Side-chain swaps in a minibinder against glutaredoxin

The target was a glutaredoxin from Solirubrobacterales.

Target sequence: MRKVTVYSMEVCASCDQVKGMLNARAIPYEEVILTPDSPELEELSQRSGMKTLPQVFVGSVLVGGGIETIMAASSGMLADLLVD

Starting binder sequence: NPESKSRKELDILEEIAEAIAKSEEFKKLAKDEEQYNRYVRFLKIYLYIHLPDLKEAGYTPEEIVEIMIENDLEEFKKWADSQ

In silico complex, binder last:
């Protein structure tokens, strides 16, 4: 199963929603907590094209933020992305 | 070969999404680069949902690109904006 990475921040309702959804589906993930306005967030945003958090990746593939990840999960796309 | 059936379908979906995203018609949907990138993310999900029907009808990836650009962009924008 491909690796899931959740880039998040400490106070973030949509981050919590995504993590809750992943937990409910028993999908393991690595969390990377970022600070707003940090160089690390800027670097992530340049490679992803997103300026907001959360940002969810399956391997090197960006799924999106909270809304996109939940829609990918409910449509079955997330499950297909996870297959090696 | 070790490549799954789902992986090949996702690769084809990515190629279709890339072709649509590069079109002038798709670029015109967005007011700025941030909205464009957001629409590209939504486009991949939209295609995942709708691609099975187009493949059942027998369309090639190239034909699917043309159909989406010519007929479906306004519906896509409406759907994406409602999310």
């Amino acid at each position: 199963m491909r690796k899931v990475t959740v880039y998040s921040m400490e106070v973030c309702a949509s981050c919590d929603q995504v993590k809750g959804m992943l937990n409910a589906r028993a999908i393991p993930y690595e969390e990377v907590i970022l600070t707003p306005d940090s160089p690390e967030l800027e670097e992530l945003s340049q490679r992803s094209g997103m300026k907001t958090l959360p940002q969810v990746f399956v391997g090197s593939v960006l799924v999106g933020g909270g809304i996109e990840t939940i829609m990918a999960a409910s449509s079955g796309m997330l499950a297909d992305l996870l297959v090696d | 070969n070790p490549e799954s059936k789902s992986r090949k379908e996702l690769d084809i979906l990515e190629e279709i999404a890339e072709a649509i995203a590069k079109s002038e018609e798709f670029k015109k949907l967005a007011k700025d680069e941030e909205q464009y990138n957001r629409y590209v993310r939504f486009l991949k999900i939209y295609l995942y949902i709708h691609l099975p029907d187009l493949k059942e009808a027998g369309y090639t990836p190239e034909e699917i690109v043309e159909i989406m650009i010519e007929n479906d962009l306004e519906e896509f924008k409406k759907w994406a904006d409602s999310q």

Nothing was measured at the bench, and every structure and outcome here is a computed prediction.

Step 1. S6E and R7L were evaluated together, and the resulting binder was predicted to be far looser than the starting design, which served as the reference. S6, in the loop before helix 1, had only grazed target D80. R7, in helix 1, had hydrogen-bonded to the backbone of target V83 and rested against target R2 despite their like charges. The variant could not be placed on the target with confidence. Leucine's side chain cannot form that hydrogen bond, and glutamate may have repelled target D80, but the two effects could not be separated.

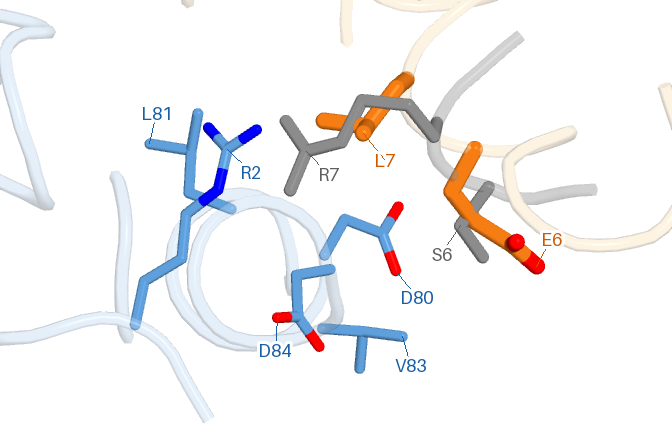
R7L and S6E near target R2, D80, L81, V83 and D84, with old side chains in gray, new ones in orange and target residues in blue. In every panel, a dashed line is a polar contact in that particular model; the discussion ignores those that don't recur across predictions.

Step 2. For R7P, I45V and Q83E, the predicted change in binding was a large decrease. Besides R7, these swaps removed I45 of helix 3, which had packed against target E68, M71 and M77, and the binder's terminal Q83, which had leaned on target M71. No reliable pose emerged. Proline can disturb a helix, valine fills less space than isoleucine, and glutamate would put a charge beside a methionine, so any of them might have contributed.

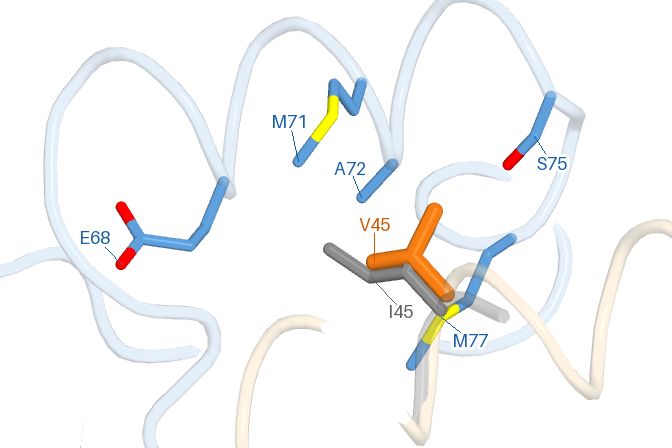
I45V with target E68, M71, A72, S75 and M77.

Step 3. E14F, in helix 1, strengthened predicted binding. The glutamate had made no lasting contact, whereas phenylalanine settled against target V61 and L81. Elsewhere, the backbone of binder K5 gained a hydrogen bond to target D80, and binder N37 packed against target G49. The likely explanation was that an aromatic ring covered a nonpolar patch that a carboxylate could not use. This design became the reference.

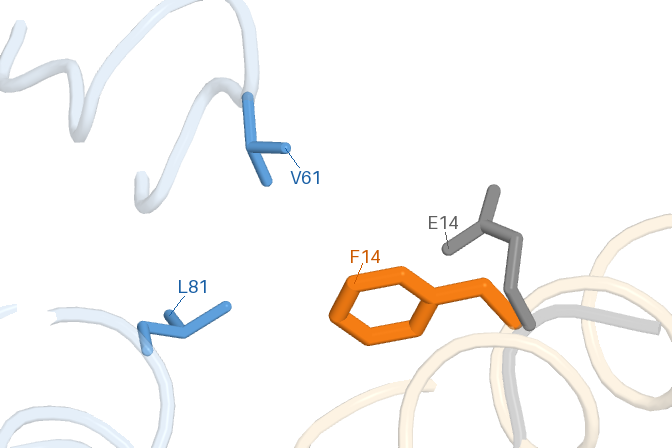
E14F with target V61 and L81.

Step 4. Introducing I45H into helix 3 lowered the binder's predicted affinity. Histidine kept isoleucine's contacts with target E68, M71 and M77, reached target A72, and hydrogen-bonded to the backbone of target V63. The added contacts therefore did not explain the result. Burying a polar ring between methionines may have cost more than the hydrogen bond repaid. The reference kept I45.

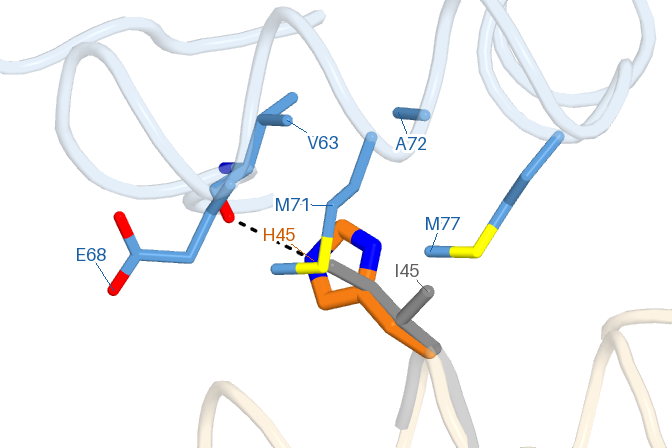
I45H with target V63, E68, M71, A72 and M77.

Step 5. In the calculations, L10Q in helix 1 was predicted to weaken binding greatly. Leucine had lain against target D80 and L81, but glutamine retained only D80. Binder R7 and Y48 also lost hydrogen bonds to the backbone of target L81 and G76, respectively, and binder N37 no longer packed against target G49. A polar amide was probably a poor partner for the target's leucine, and the disturbance seemed to spread across the interface. The swap was dropped.

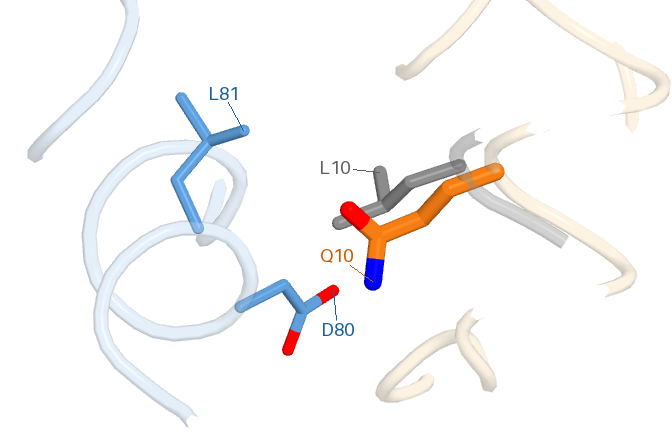
L10Q with target D80 and L81.

Step 6. With I49H in helix 3, the binder was predicted to hold the target much more loosely. Isoleucine had just brushed target S75. Histidine pressed against it more fully, while binder I45 lost its contact with target M77. These small changes hardly accounted for so large a drop, although the polar ring may have disturbed the packing around helix 3. The reference stayed as it was.

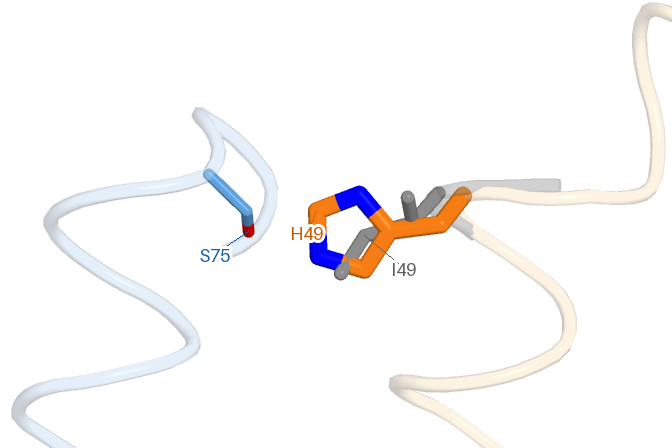
I49H with target S75.

Step 7. R38K, R41Y and Y48N, all in helix 3, were evaluated together and gave a binder predicted to be far looser than the reference. R38 had only skimmed target E68. R41 had formed a salt bridge with that glutamate while lying along target M50 and L62. Y48 had covered target S75, G76, M77 and D80, hydrogen-bonding to D80 and to the G76 backbone. The variant's placement was too uncertain to interpret. Tyrosine lacks arginine's charge and asparagine lacks tyrosine's reach, so either loss could have mattered. None of the swaps was kept.

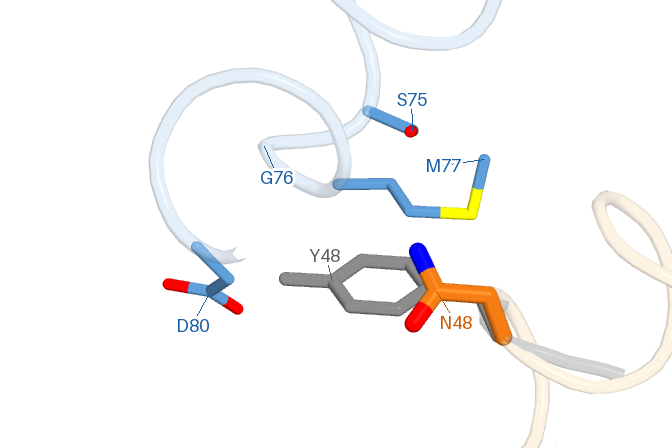
Y48N, with the variant laid onto the earlier design's pose, beside target S75, G76, M77 and D80.

Step 8. For S4N, F14I and R41D, the computed change in binding was a steep decrease, and the reference stood. S4, in the opening loop, had made only glancing contact with target D80, while F14 had covered target V61 and L81. No dependable pose was found. Aspartate at binder position 41 would replace the salt bridge to target E68 with a pairing of like charges. That made it a plausible culprit, though the loss of the F14 ring could also have contributed.

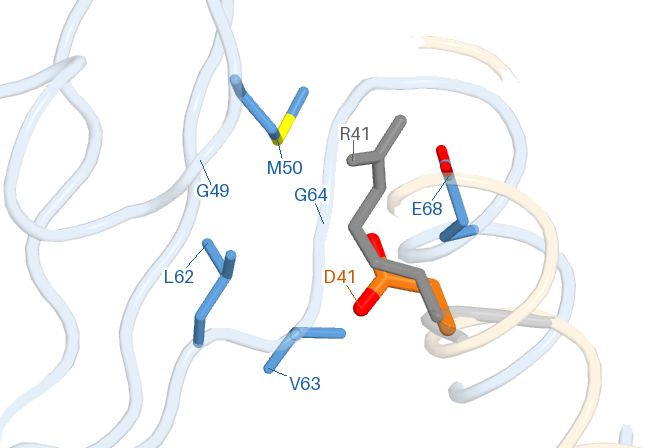
R41D, with the variant laid onto the earlier design's pose, beside target G49, M50, L62, V63, G64 and E68.

Step 9. R7M, F14M and Q83L together weakened predicted binding sharply. Binder M7 lost arginine's hydrogen bonds to the backbone of target L81 and V83, and merely grazed target R2, V83 and D84. Binder M14 gave up target V61 and L81 for a faint touch on M77, while binder L83 met target M71 as glutamine had. Binder K5, F42 and I45 also lost contacts, with target D80, M71 and M77 respectively. Methionine apparently replaced neither arginine's hydrogen-bond donors nor phenylalanine's broad face, though no swap was tested alone. All were discarded.

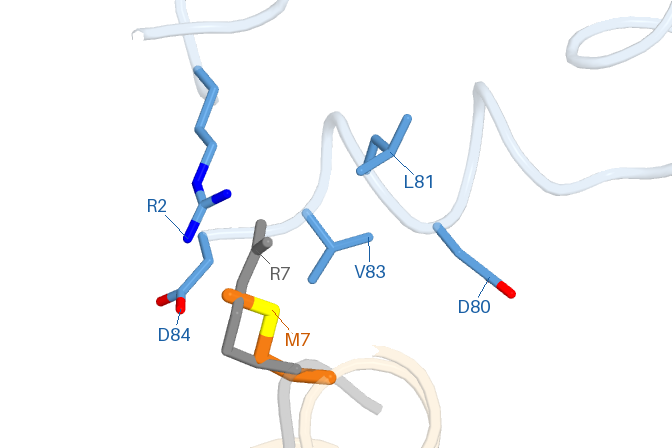
R7M with target R2, D80, L81, V83 and D84.

Step 10. Introducing L10F greatly lowered predicted affinity. Phenylalanine kept leucine's contacts with target D80 and L81 and extended to target M77. However, binder F14 lost target L81, and the backbone of binder K5 lost its hydrogen bond to target D80. The larger ring may have crowded F14, one helical turn away. Taken with L10Q, this suggested that the position needed leucine's size as well as its nonpolar character. The reference kept L10.

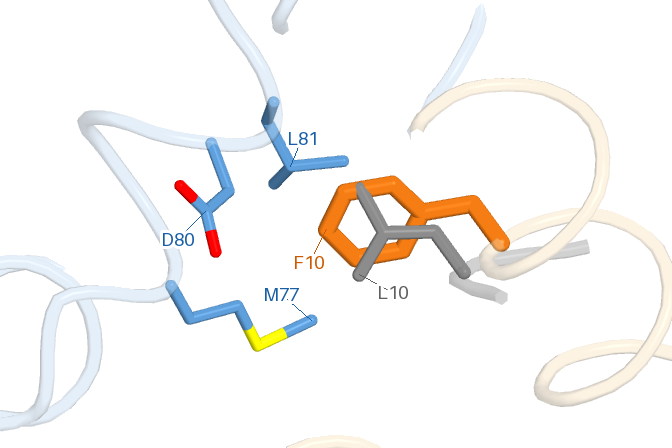
L10F with target M77, D80 and L81.

Step 11. F14V and Y48M were predicted to weaken binding severely, and neither was carried forward. The complex could not be modelled with confidence. Valine would have less reach toward target V61 and L81. Methionine would lack both the ring that had covered target S75 through M77 and the hydroxyl available for hydrogen bonds to target G76 and D80. With both aromatic residues removed at once, the share of each remained unknown.

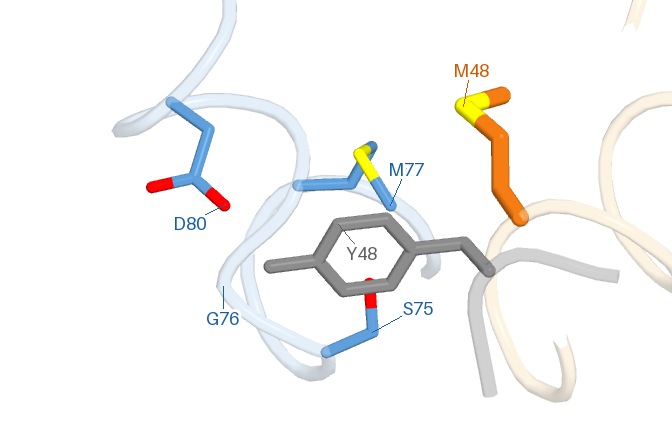
Y48M with target S75, G76, M77 and D80.

Step 12. With L10R and R41Q, the binder was expected to hold the target far more loosely, and the reference was unchanged. The prediction offered no trustworthy pose. Arginine at binder position 10 might have paired with target D80, but it would also bring a bulky, charged group to target L81. Neutral glutamine at binder position 41 could not preserve the salt bridge to target E68. Either swap could have caused the drop.

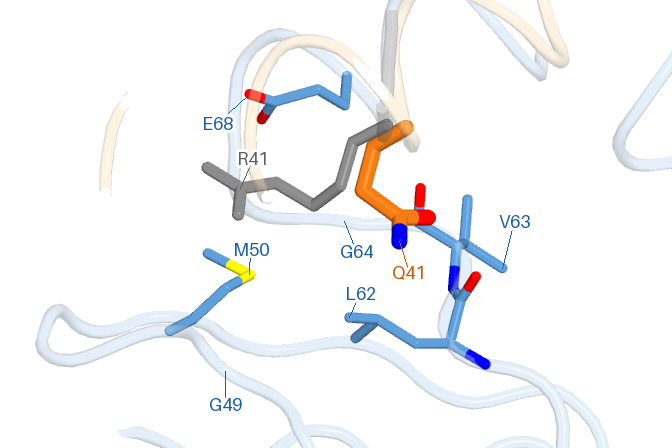
R41Q with target G49, M50, L62, V63, G64 and E68.

Step 13. F42M and K44W, both in helix 3, were evaluated next, and the binder was predicted to be much looser than the reference. F42 had spanned I67, E68 and M71 on a target helix, but methionine reached only M71. K44 had lightly touched target L62 and M77, whereas tryptophan packed against target V61 and M77. The new packing may have failed to make up for the lost phenylalanine, or the tryptophan may itself have been too bulky. Both swaps were set aside.

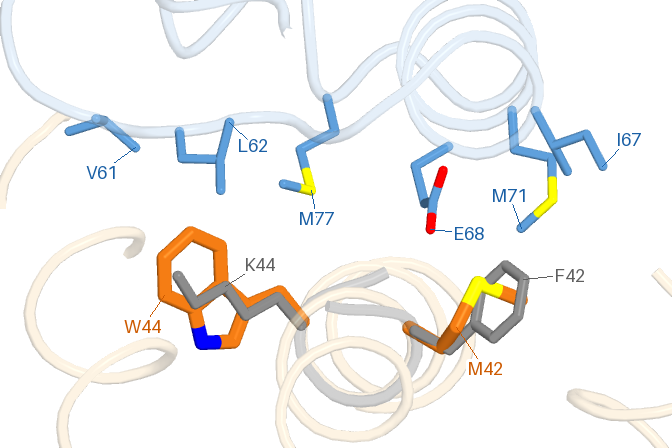
F42M and K44W with target V61, L62, I67, E68, M71 and M77.

Step 14. For K5M, E34D and R38S, the predicted change in binding was an increase. In helix 3, E34 had had no persistent partner, but the shorter aspartate packed against target K51 and formed a salt bridge with it. Binder S38 gave up arginine's faint contact with target E68. In the opening loop, M5 kept the hydrogen bond to target D80, which used only the binder's backbone. Binder F14 gained packing on target M77 as I45 lost it, and binder R41 added packing on target E68. The new salt bridge was an appealing explanation, but it was not isolated. All three swaps entered the reference.

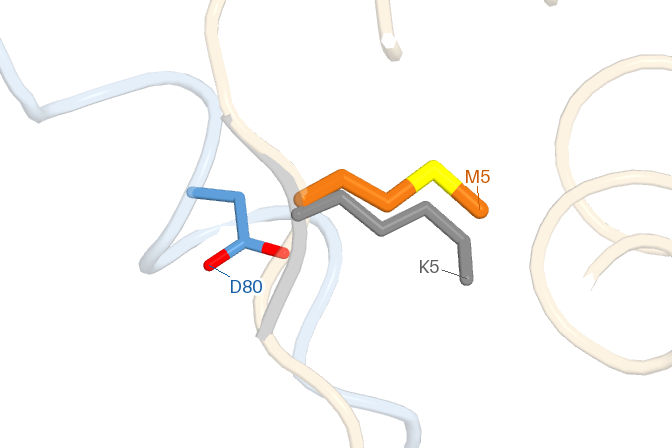
K5M with target D80.

Step 15. E3H, in the opening loop, and Q35T, in helix 3, strengthened predicted binding. Neither original residue had a stable target contact. Histidine only brushed target D80, and threonine stayed clear of the target. Binder S4 gained a hydrogen bond to target D80, while binder R41 lost its packing on target E68 but kept the salt bridge. Removing a negative charge near D80 may have let the loop settle closer, although the direct contacts explained little and Q35T could also have helped. This design became the reference.

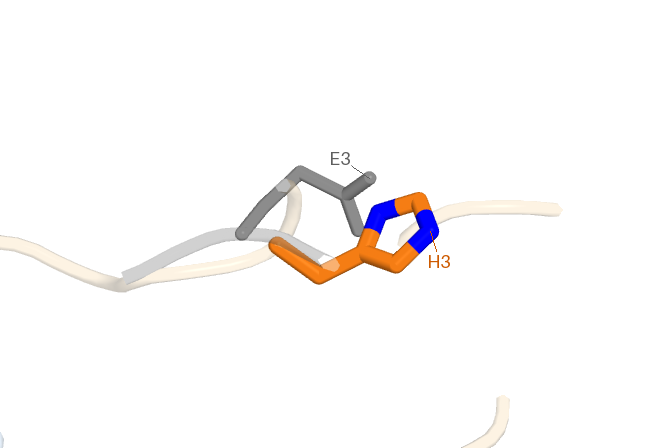
E3H, with no target residue close enough to be drawn.

Step 16. Introducing M5I, R7K and D34E lowered predicted affinity. Binder I5 kept the backbone hydrogen bond to target D80. Binder K7 packed against the like-charged target R2 and lacked arginine's hydrogen bonds to the backbone of target L81 and V83. Binder E34 lost the salt bridge and only grazed target K51, while contact with target M77 passed from binder F14 back to I45. Because R7K and D34E both conserved charge, the lost interactions suggested that side-chain length and shape mattered too, though the swaps could not be judged separately. The reference was retained.

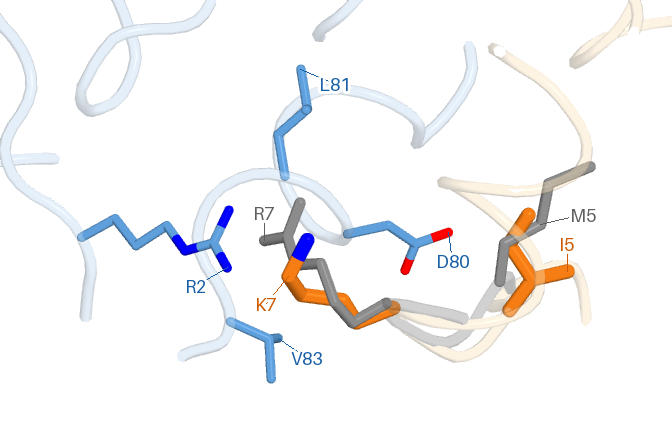
R7K and M5I with target R2, D80, L81 and V83.

The best design overall came from step 15. It carried E3H, K5M, E14F, E34D, Q35T and R38S, had a confidently modelled interface, and was predicted to bind far better than the starting design.

Final binder sequence: NPHSMSRKELDILFEIAEAIAKSEEFKKLAKDEDTYNSYVRFLKIYLYIHLPDLKEAGYTPEEIVEIMIENDLEEFKKWADSQ

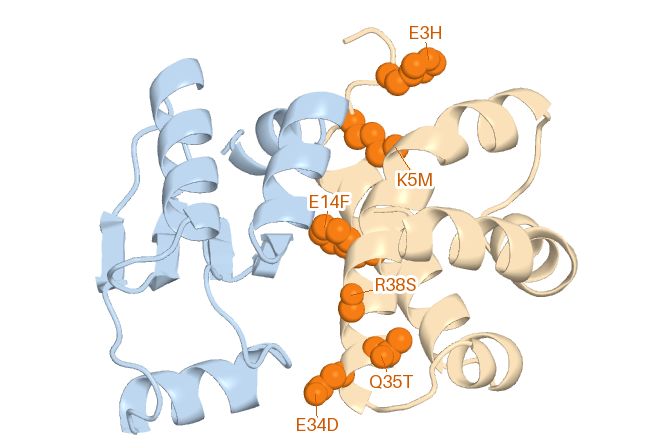
The whole final complex, with the target in pale blue, the binder in pale orange and the side chains that differ from the start as orange spheres.

For this target, the predictions favored a nonpolar core of well-fitted side chains. On binder helix 1, that meant leucine at position 10 against target D80 and L81, and phenylalanine at 14 over target V61, M77 and L81. E14F was the only gain traced to a single swap. On helix 3, it meant isoleucine at 45 against target E68 and M71, phenylalanine at 42 across target I67, E68 and M71, and tyrosine at 48 packing and hydrogen-bonding around target G76 and D80. Binder W79 and Q83 added further cover on target M71.

Around that core, the predictions favored polar groups with suitable reach: binder R41 for target E68, D34 for target K51, and R7 for the backbone of target L81 and V83. Binder N37 hydrogen-bonded to the backbone of target G49, while binder S4 and the backbone at position 5 held target D80. Support for these choices, and for F42 and Y48, came from modelled contacts and combined swaps, so it was less direct.

The predictions argued most clearly against glutamine or phenylalanine at binder position 10 and histidine at 45 or 49. More tentatively, they discouraged giving up the aromatic rings at 14, 42 and 48 or the arginines at 7 and 41. An extra contact was no assurance of tighter predicted binding when it came with a buried polar group or a displaced neighbor.